An antibody approaching this site had to satisfy two kinds of chemistry at once. Exposed leucines and valines offered patches to bury, but they lay among carboxylates and backbone groups that are costly to strip of water unless a polar partner takes its place. The target was a biotin-requiring enzyme from Peptococcus, possibly a single domain of it.

Target sequence: MTTLQMPQLSDDMTEALLCAWLVDEGAHFSAGEALYEVETDKVVAQIEADHAGTLLRQLAEAGEPVPCGADVAEVRYDDR

Starting antibody Fv: VH: EVQLQQSGPELVKPGASVKMSCKASGYTFKTLRIHWVKQKPGQGLEWIGFILLGNGVIKYNEKFKGKATLTSDKSSSTAYMELSSLTSKDSAVYYCARNKYLALYLAYWGQGTTLTVSS VL: DVLMTQTPLSLPVSLGDQASISCRSSQSLVDINGHNRLEWYLQKPGQSPKLLIYKASNRASGVPDRFSGSGSGTDFTLKISRVEAEDLGVYYCFQQLYFPFTFGGGTKLEIK

Here is the predicted structure of the unmutated complex.
């Protein structure tokens, strides 16, 4: 089990708005698949998975501002 | 089938306001954004802003704050743009465009709404 | 605002020629995932814009393989290997990384 954190999307960013989840709890995802969308004052981005796995829990809700470094998801990566 | 149907052409006087619509048909999803784009006659494209159709989150190009107001109606899958304090500089074709599921690029475009502001 | 500079402004060609259109951004368009957030659109006369290329080099569904996009960072190119009459119109690059999103000034592809 791995916990994913809100990345820093720009130099002065302290938080980002979690716009939407693209993967439901319990769903499998592939490497490179977009997991959720975020936006700040400066950018909009999709946050992609590094590896294939399963989304275990969504720790933040859509519409919620989330600080950089705060937990957003628990995942389980597939065996390699 | 995915389509964006925009409201018909508008002829208005300076100082008035106009509200145009963009109805999305086909499937919807949580990250569906309706973008608005301005094109003056014989000129290029200018991004106005977007609205997330589902939750109403809005981002404006600062240039259009105070000029454009974006709203939406989730139940009808319709986005609206109101333009206020109209002048001849607002005469243009206004497009709406939307993203594709799991993507950010503008995969689908409406047919455009022509606004003419004349004295 | 990210400035998007297209060259040339007008590109006269004969049918069957190769065409090449340049787009330069005032800052890098590489996002957090390593993708270039650069898109190409074609607006044919009297029509709405239509997506051709996303993420700098990926063809959208239904776009012929004679269209190819390349480049990274700040320098991008759209190539058409054999121009057909249906390819005529104005080509725009578009960045969708930094607010406000911005279009290039356009390149008109026209018959000599």
């Amino acid at each position: 089990m791995t916990t994913l954190q809100m990345p820093q999307l720009s130099d002065d960013m302290t938080e980002a708005l979690l716009c939407a989840w693209l993967v439901d709890e319990g769903a499998h995802f592939s490497a490179g698949e977009a997991l959720y969308e975020v936006e700040t004052d400066k950018v909009v981005a999709q946050i992609e998975a590094d590896h294939a796995g399963t989304l275990l829990r969504q720790l933040a809700e859509a519409g919620e501002p989330v600080p950089c470094g705060a937990d957003v998801a628990e995942v389980r990566y597939d065996d390699r | 089938e995915v389509q964006l149907q925009q409201s018909g052409p508008e002829l208005v006087k300076p100082g008035a306001s106009v509200k145009m619509s963009c109805k999305a048909s086909g499937y919807t999803f949580k990250t569906l954004r309706i973008h608005w784009v301005k094109q003056k006659p014989g000129q290029g494209l200018e991004w106005i802003g977007f609205i997330l159709l589902g939750n109403g989150v809005i981002k404006y190009n600062e240039k259009f704050k105070g000029k454009a107001t974006l709203t939406s109606d989730k139940s009808s899958s319709t986005a609206y743009m109101e333009l206020s304090s109209l002048t001849s500089k607002d005469s243009a074709v206004y497009y709406c465009a939307r993203n594709k599921y799991l993507a950010l690029y503008l995969a689908y475009w409406g047919q455009g709404t022509t606004l003419t502001v004349s004295s | 605002d990210v400035l998007m500079t297209q060259t040339p402004l007008s590109l006269p060609v004969s049918l069957g020629d190769q065409a090449s259109i340049s787009c330069r951004s005032s800052q890098s368009l590489v996002d957090i995932n390593g993708h270039n957030r650069l898109e190409w659109y074609l607006q044919k006369p009297g029509q709405s814009p239509k997506l051709l290329i996303y993420k700098a080099s990926n063809r959208a569904s239904g776009v012929p393989d004679r269209f190819s996009g390349s480049g990274s960072g700040t320098d991008f190119t759209l190539k058409i290997s054999r121009v057909e009459a249906e390819d005529l119109g104005v080509y725009y690059c578009f960045q969708q990384l930094y607010f406000p999103f911005t279009f290039g000034g356009g390149t008109k592809l026209e018959i000599k």

Residues are numbered sequentially along each chain, not by an antibody convention. Every structure and every effect on binding described here was computed by a model, and none was measured. Each mutant was compared with the baseline, the best design up to that point.

The first mutant was light-chain H35->N/F99->D. H35, in CDR-L1, hydrogen-bonded to target E48, while F99, in CDR-L3, lay against target K42, V43 and V44 and paired backbones with K42. Predicted affinity fell steeply, and the model could not place the antibody with confidence. Putting a carboxylate against two valines was a plausible cause, though the shorter asparagine may also have lost its reach.

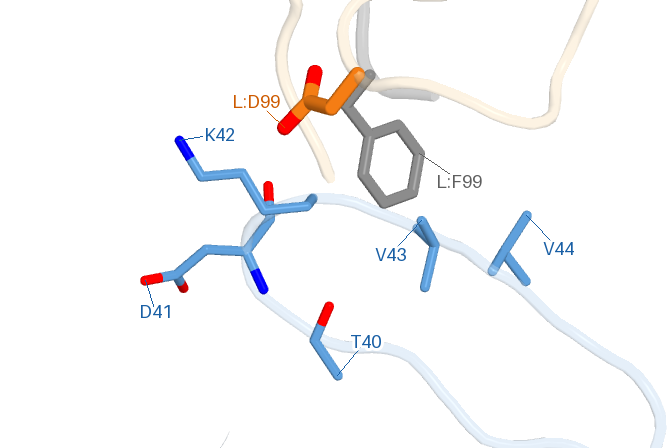
Light-chain F99->D beside target T40 to V44, with the mutant overlaid on the earlier pose, the old side chain gray, the new one orange and target residues blue. Dashes in these pictures mark polar contacts in a single prediction; the description keeps to bonds found in a majority of the models.

In heavy-chain K30->T/V57->A, the lysine had formed a salt bridge with target D24 and the valine had rested on target L17. The pair was predicted to be neutral and was not kept. T30 only grazed target A20 and A57 made no lasting contact, while light-chain K55 gained a salt bridge to target E48. Either the lost contacts mattered little or the new bridge compensated.

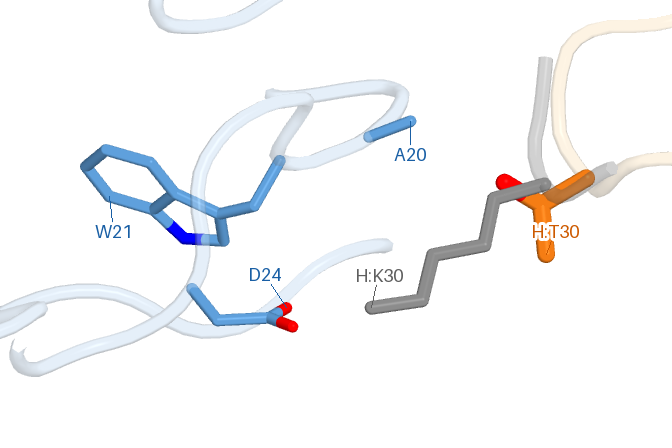
Heavy-chain K30->T with target A20, W21 and D24.

Heavy-chain V57->I/light-chain Q96->G altered the same L17 contact, along with a glutamine that just brushed target V44. Computed binding went up, and this became the baseline. I57 covered both target L17 and C19, heavy-chain L104 gained contact with target A45, and G96 remained marginal. The extra methyl probably filled hydrophobic space, although removing the glutamine could also have let the loops settle.

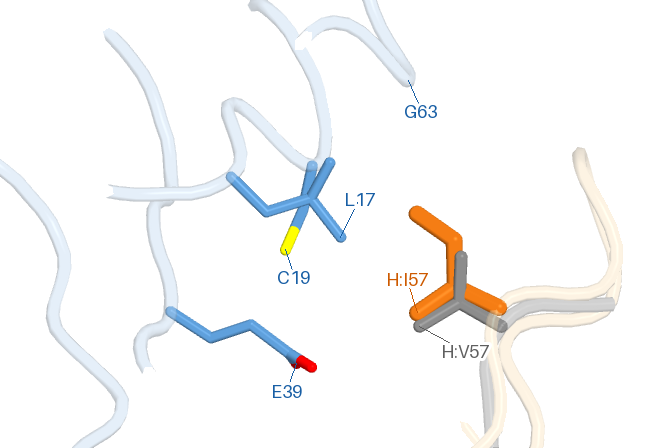
Heavy-chain V57->I with target L17, C19, E39 and G63.

Heavy-chain N55->D/light-chain N33->P replaced two asparagines that hydrogen-bonded to target backbone, the former at C19 and the latter at Q46 and E48. The model judged this mutant far less likely to bind and found no reliable pose. Neither aspartate nor proline can normally donate a hydrogen bond from its side chain, so either could have left backbone unsatisfied.

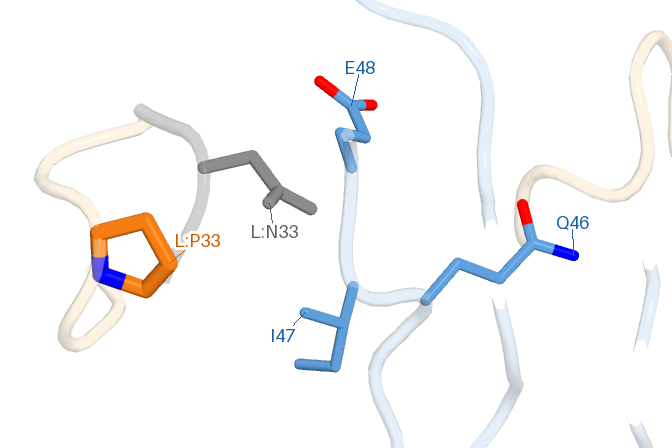
Light-chain N33->P with target Q46, I47 and E48.

Heavy-chain K30->T/L104->S changed a lysine that by now only skimmed target W21 and D24, and a CDR-H3 leucine seated on target A45 and Q46. Predicted affinity decreased. Neither new residue held a contact, and heavy-chain T31 and L102 lost interactions, although heavy-chain Y105 found target E37. Since the threonine had been tolerated in an earlier pair, the missing leucine was the likelier cause.

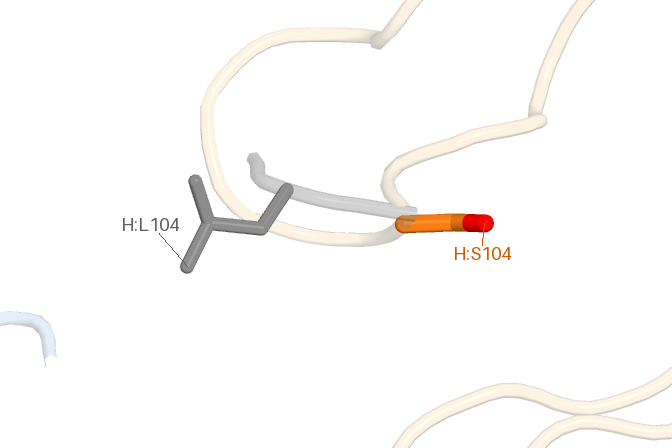
Heavy-chain L104->S, with the old binder overlaid on the new pose and no target residue near enough to draw.

Next came heavy-chain L102->F/light-chain L97->H. L102 touched target L22 and hydrogen-bonded through its backbone to target Q46; L97 paired backbones with target V44. The substitutions were predicted to stabilize the complex, and both were carried forward. F102 kept the leucine's contacts. H97 kept the pairing, added another hydrogen bond to the V44 backbone and leaned on target V43, while light-chain K55 bridged to target E48. The histidine's double role offered the more visible explanation, but it was not tested alone.

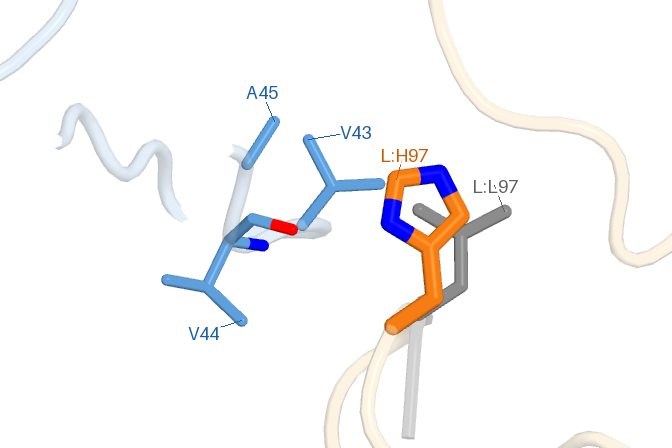
Light-chain L97->H with target V43, V44 and A45.

Heavy-chain F102->E/light-chain N33->V removed the ring on target L22 and the amide bonded to the backbone of target Q46 and E48. This was predicted to be strongly deleterious. E102 scarcely reached target A34 and Q46, V33 lost steady contact, and light-chain R37 let go of the target V44 backbone. Valine cannot replace an amide's hydrogen bonds, and the acidic surface may have repelled the glutamate.

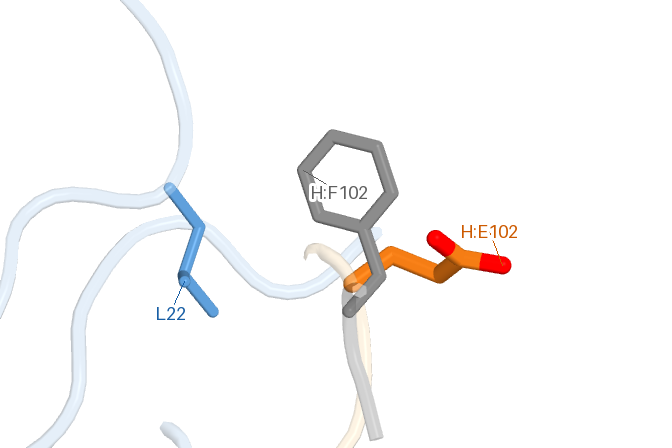
Heavy-chain F102->E with target L22.

Heavy-chain R33->H/light-chain H97->L exchanged an arginine salt-bridged to target E37 and reverted the histidine at target V43 and V44. Computed binding went down. H33 managed a hydrogen bond in place of the ion pair, L97 retained only backbone pairing, and light-chain R37 again lost its bond. Both substitutions gave up polar interactions, so both may have contributed.

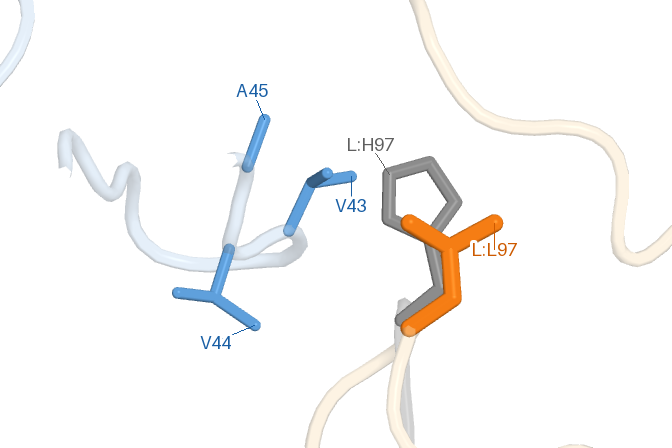
Light-chain H97->L with target V43, V44 and A45.

In light-chain K55->R/Y98->K, the lysine had paired with target E48 and the tyrosine had covered target V43. The model predicted severe destabilization and gave no trustworthy pose. Arginine preserved the charge, so suspicion fell mainly on trading an aromatic ring for a charged chain beside a valine.

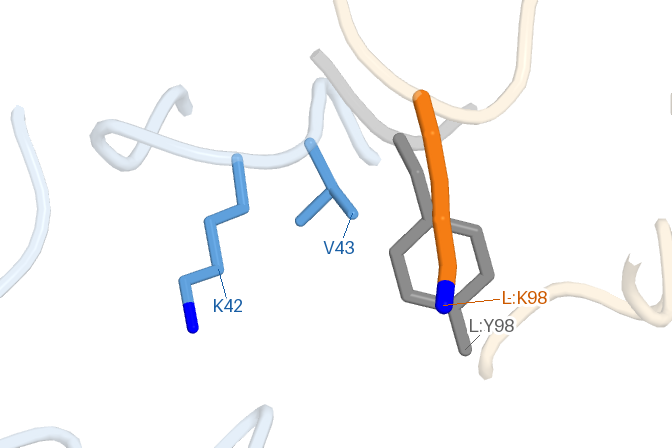
Light-chain Y98->K with target K42 and V43.

Light-chain H35->K/Y98->V changed that tyrosine again, together with the histidine bonded to target E48. Predicted affinity dropped sharply. K35 did form a salt bridge with E48, but V98 hardly met target K42 and V43, and light-chain R37 lost its backbone bond. Valine was probably too small to stand in for the ring, and the new ion pair did not make up the loss.

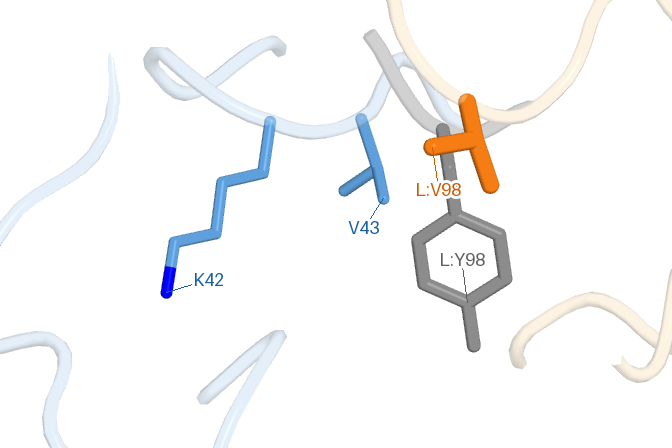
Light-chain Y98->V with target K42 and V43.

Heavy-chain F102->R/light-chain G96->P replaced the ring on target L22 and the glycine at the fringe of target V44. Computed binding was essentially unchanged, and the baseline stood. R102 still lay on L22 and held the target Q46 backbone bond, adding a salt bridge to target E33 and hydrogen bonds to the backbone of L22 and A34. P96 stayed peripheral. The cost of desolvating arginine may have cancelled its new bonds.

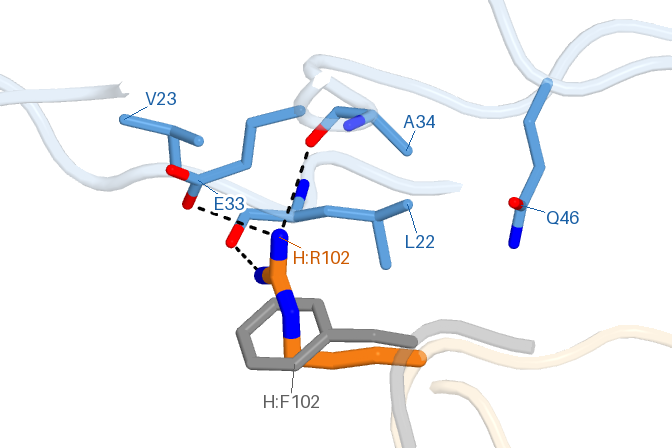
Heavy-chain F102->R with target L22, V23, E33, A34 and Q46.

Light-chain G96->T/F99->W enlarged that glycine and the phenylalanine nestled among target E39, K42, V43 and V44. By the model, the mutant was much less likely to bind. T96 still barely met V44, whereas W99 added contact with target D41 and hydrogen bonds to the backbone of target T40 and V43. However, heavy-chain L104 left target A45 and light-chain R37 left V44. The extra bulk may have pushed the neighboring loops out of position.

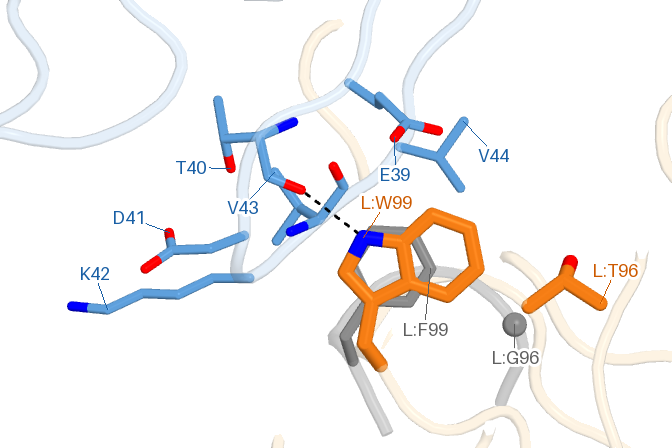
Light-chain G96->T/F99->W with target E39 to V44.

Light-chain I32->L/H97->L combined the histidine reversion at target V43 and V44 with a change to the isoleucine on target P7 and L9. Computed binding fell a long way. L32 shifted onto target L9, A45 and I47, and L97 kept only backbone pairing. Light-chain N33 and K55 lost bonds to target E48, and light-chain R37 lost its bond to V44. The differently branched leucine may have displaced CDR-L1, compounding the loss of histidine.

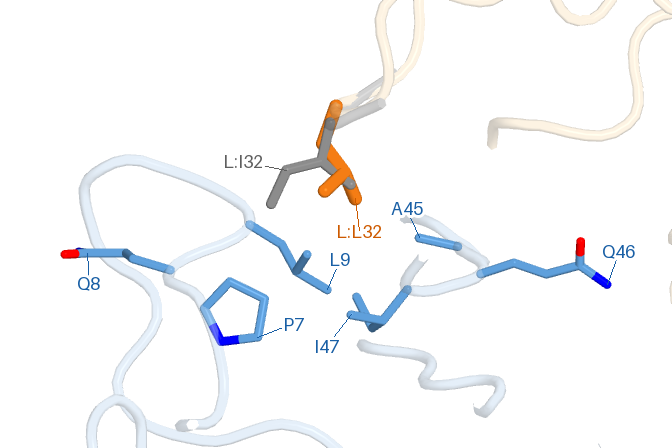
Light-chain I32->L with target P7 to L9 and A45 to I47.

Heavy-chain F102->N/A103->V changed the ring on target L22 and an alanine lightly touching target E37 and Q46. The predicted effect was neutral, so neither was retained. N102 lost the L22 contact but kept the backbone bond to Q46, and V103 remained marginal. The aromatic ring was apparently dispensable here.

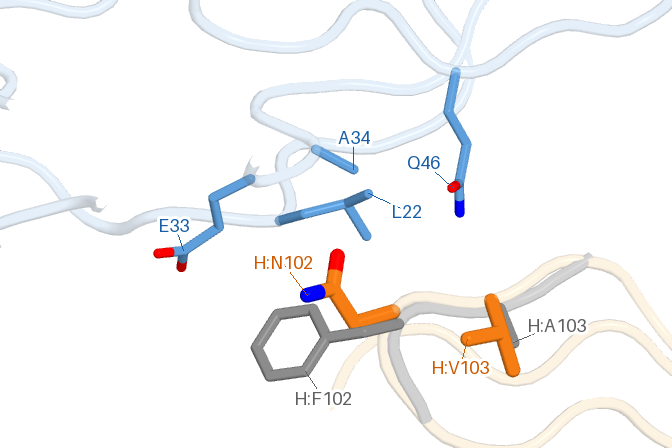
Heavy-chain F102->N/A103->V with target L22, E33, A34 and Q46.

Heavy-chain L52->I/A103->S involved the same alanine and a leucine that only grazed target C19. Predicted affinity increased, making this the new baseline. Neither residue gained contacts, so the cause was not evident locally. Elsewhere, heavy-chain Y101 settled on target L22, F102 on target E33 and L104 on target V44, suggesting that CDR-H3 had reseated. Light-chain R37 and K55 lost their bonds, which therefore were not essential.

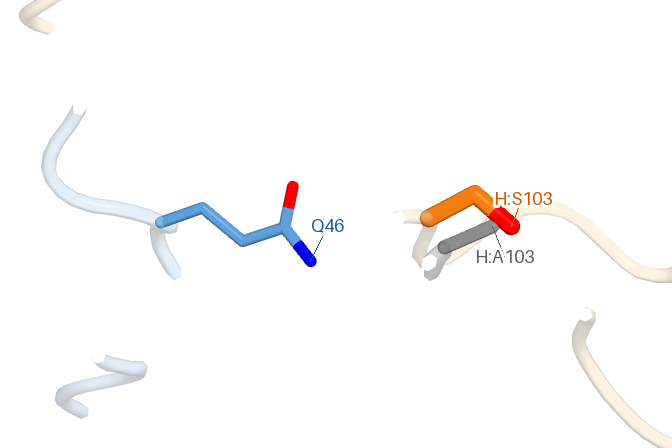
Heavy-chain A103->S with target Q46.

In heavy-chain Y101->P/L106->I, the tyrosine had lain on target L22 and hydrogen-bonded to its backbone, while the leucine had no stable contact. Computed binding held level, and the baseline was kept. Neither new residue engaged the target. Gains elsewhere, including heavy-chain K30 with target D24 and heavy-chain L104 with target E37, may have offset the missing tyrosine.

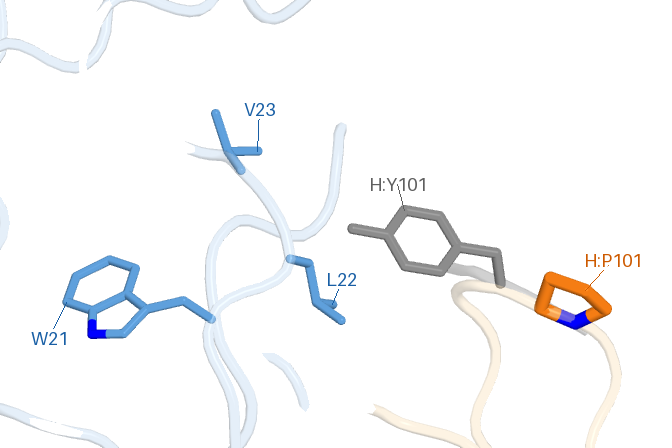
Heavy-chain Y101->P with target W21, L22 and V23.

Heavy-chain T31->V/L53->I replaced a threonine resting on target A20 and L22 and a leucine with no steady contact. The pair was predicted to be deleterious. V31 touched only A20, I53 stayed clear, and heavy-chain Y101 and F102 lost packing on target L22 and E33, respectively. Salt bridges from heavy-chain K30 and K59 appeared without rescuing it. Weaker packing around L22 may have contributed, though similar losses had been tolerated before.

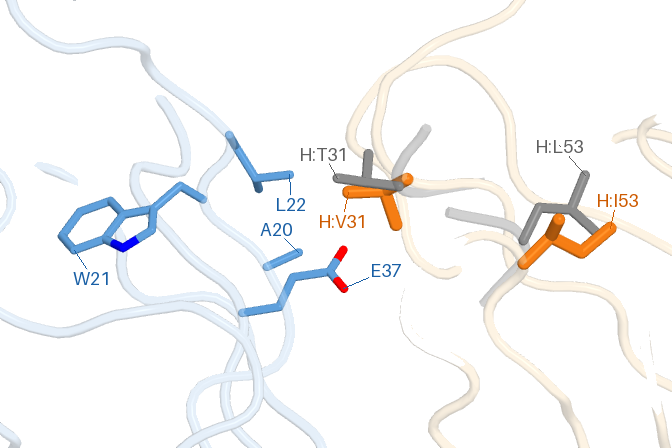
Heavy-chain T31->V/L53->I with target A20, W21, L22 and E37.

Heavy-chain N55->L/light-chain I32->W changed the amide bonded to the target C19 backbone and the isoleucine on target L9. The model predicted a less stable complex. L55 met target A62 instead, W32 covered target P7 and L9, and heavy-chain Y101 lost its hold on target L22. The added hydrophobic contact probably failed to repay the lost hydrogen bonds.

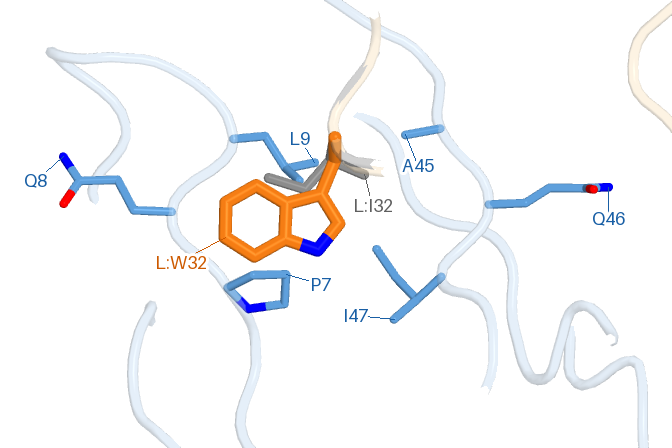
Light-chain I32->W with target P7 to L9 and A45 to I47.

The best design carried heavy-chain L52->I/V57->I/L102->F/A103->S and light-chain Q96->G/L97->H. Its interface was confidently modelled, and its predicted affinity was far above that of the starting Fv.

Final sequence: VH: EVQLQQSGPELVKPGASVKMSCKASGYTFKTLRIHWVKQKPGQGLEWIGFIILGNGIIKYNEKFKGKATLTSDKSSSTAYMELSSLTSKDSAVYYCARNKYFSLYLAYWGQGTTLTVSS VL: DVLMTQTPLSLPVSLGDQASISCRSSQSLVDINGHNRLEWYLQKPGQSPKLLIYKASNRASGVPDRFSGSGSGTDFTLKISRVEAEDLGVYYCFQGHYFPFTFGGGTKLEIK

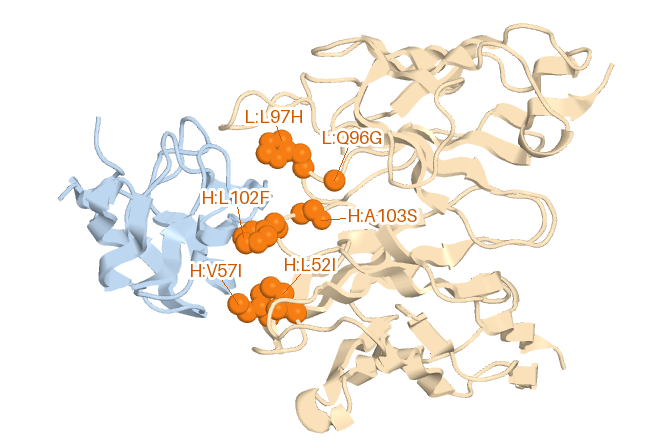
The final complex, with the target pale blue, the antibody pale orange and the side chains that differ from the start as orange spheres.

Because substitutions always came in pairs, the preferences at single positions remain inferences. The predictions favored a firm hold on target K42 to E48. On the light chain, that meant backbone pairing through H97 and F99, histidine's additional hydrogen bond, aromatic Y98 and F99 over the target valines, and polar N33 and H35 at target E48, with I32 on target L9. On the heavy chain, they favored hydrophobic L104 on target V44 to Q46, I57 on target L17 and C19, T31 near target A20 and L22, an amide at 55 for the C19 backbone, and R33 opposite target E37.

Heavy-chain 30, 101 and 102 were more forgiving, although glutamate at 102 appeared in a mutant predicted to be much weaker. The predictions argued against removing the asparagines that bond to target backbone, shrinking or charging the CDR-L3 aromatics, and enlarging light-chain F99 to tryptophan. Extra salt bridges or contacts were not enough to improve computed binding when the existing fit was disturbed.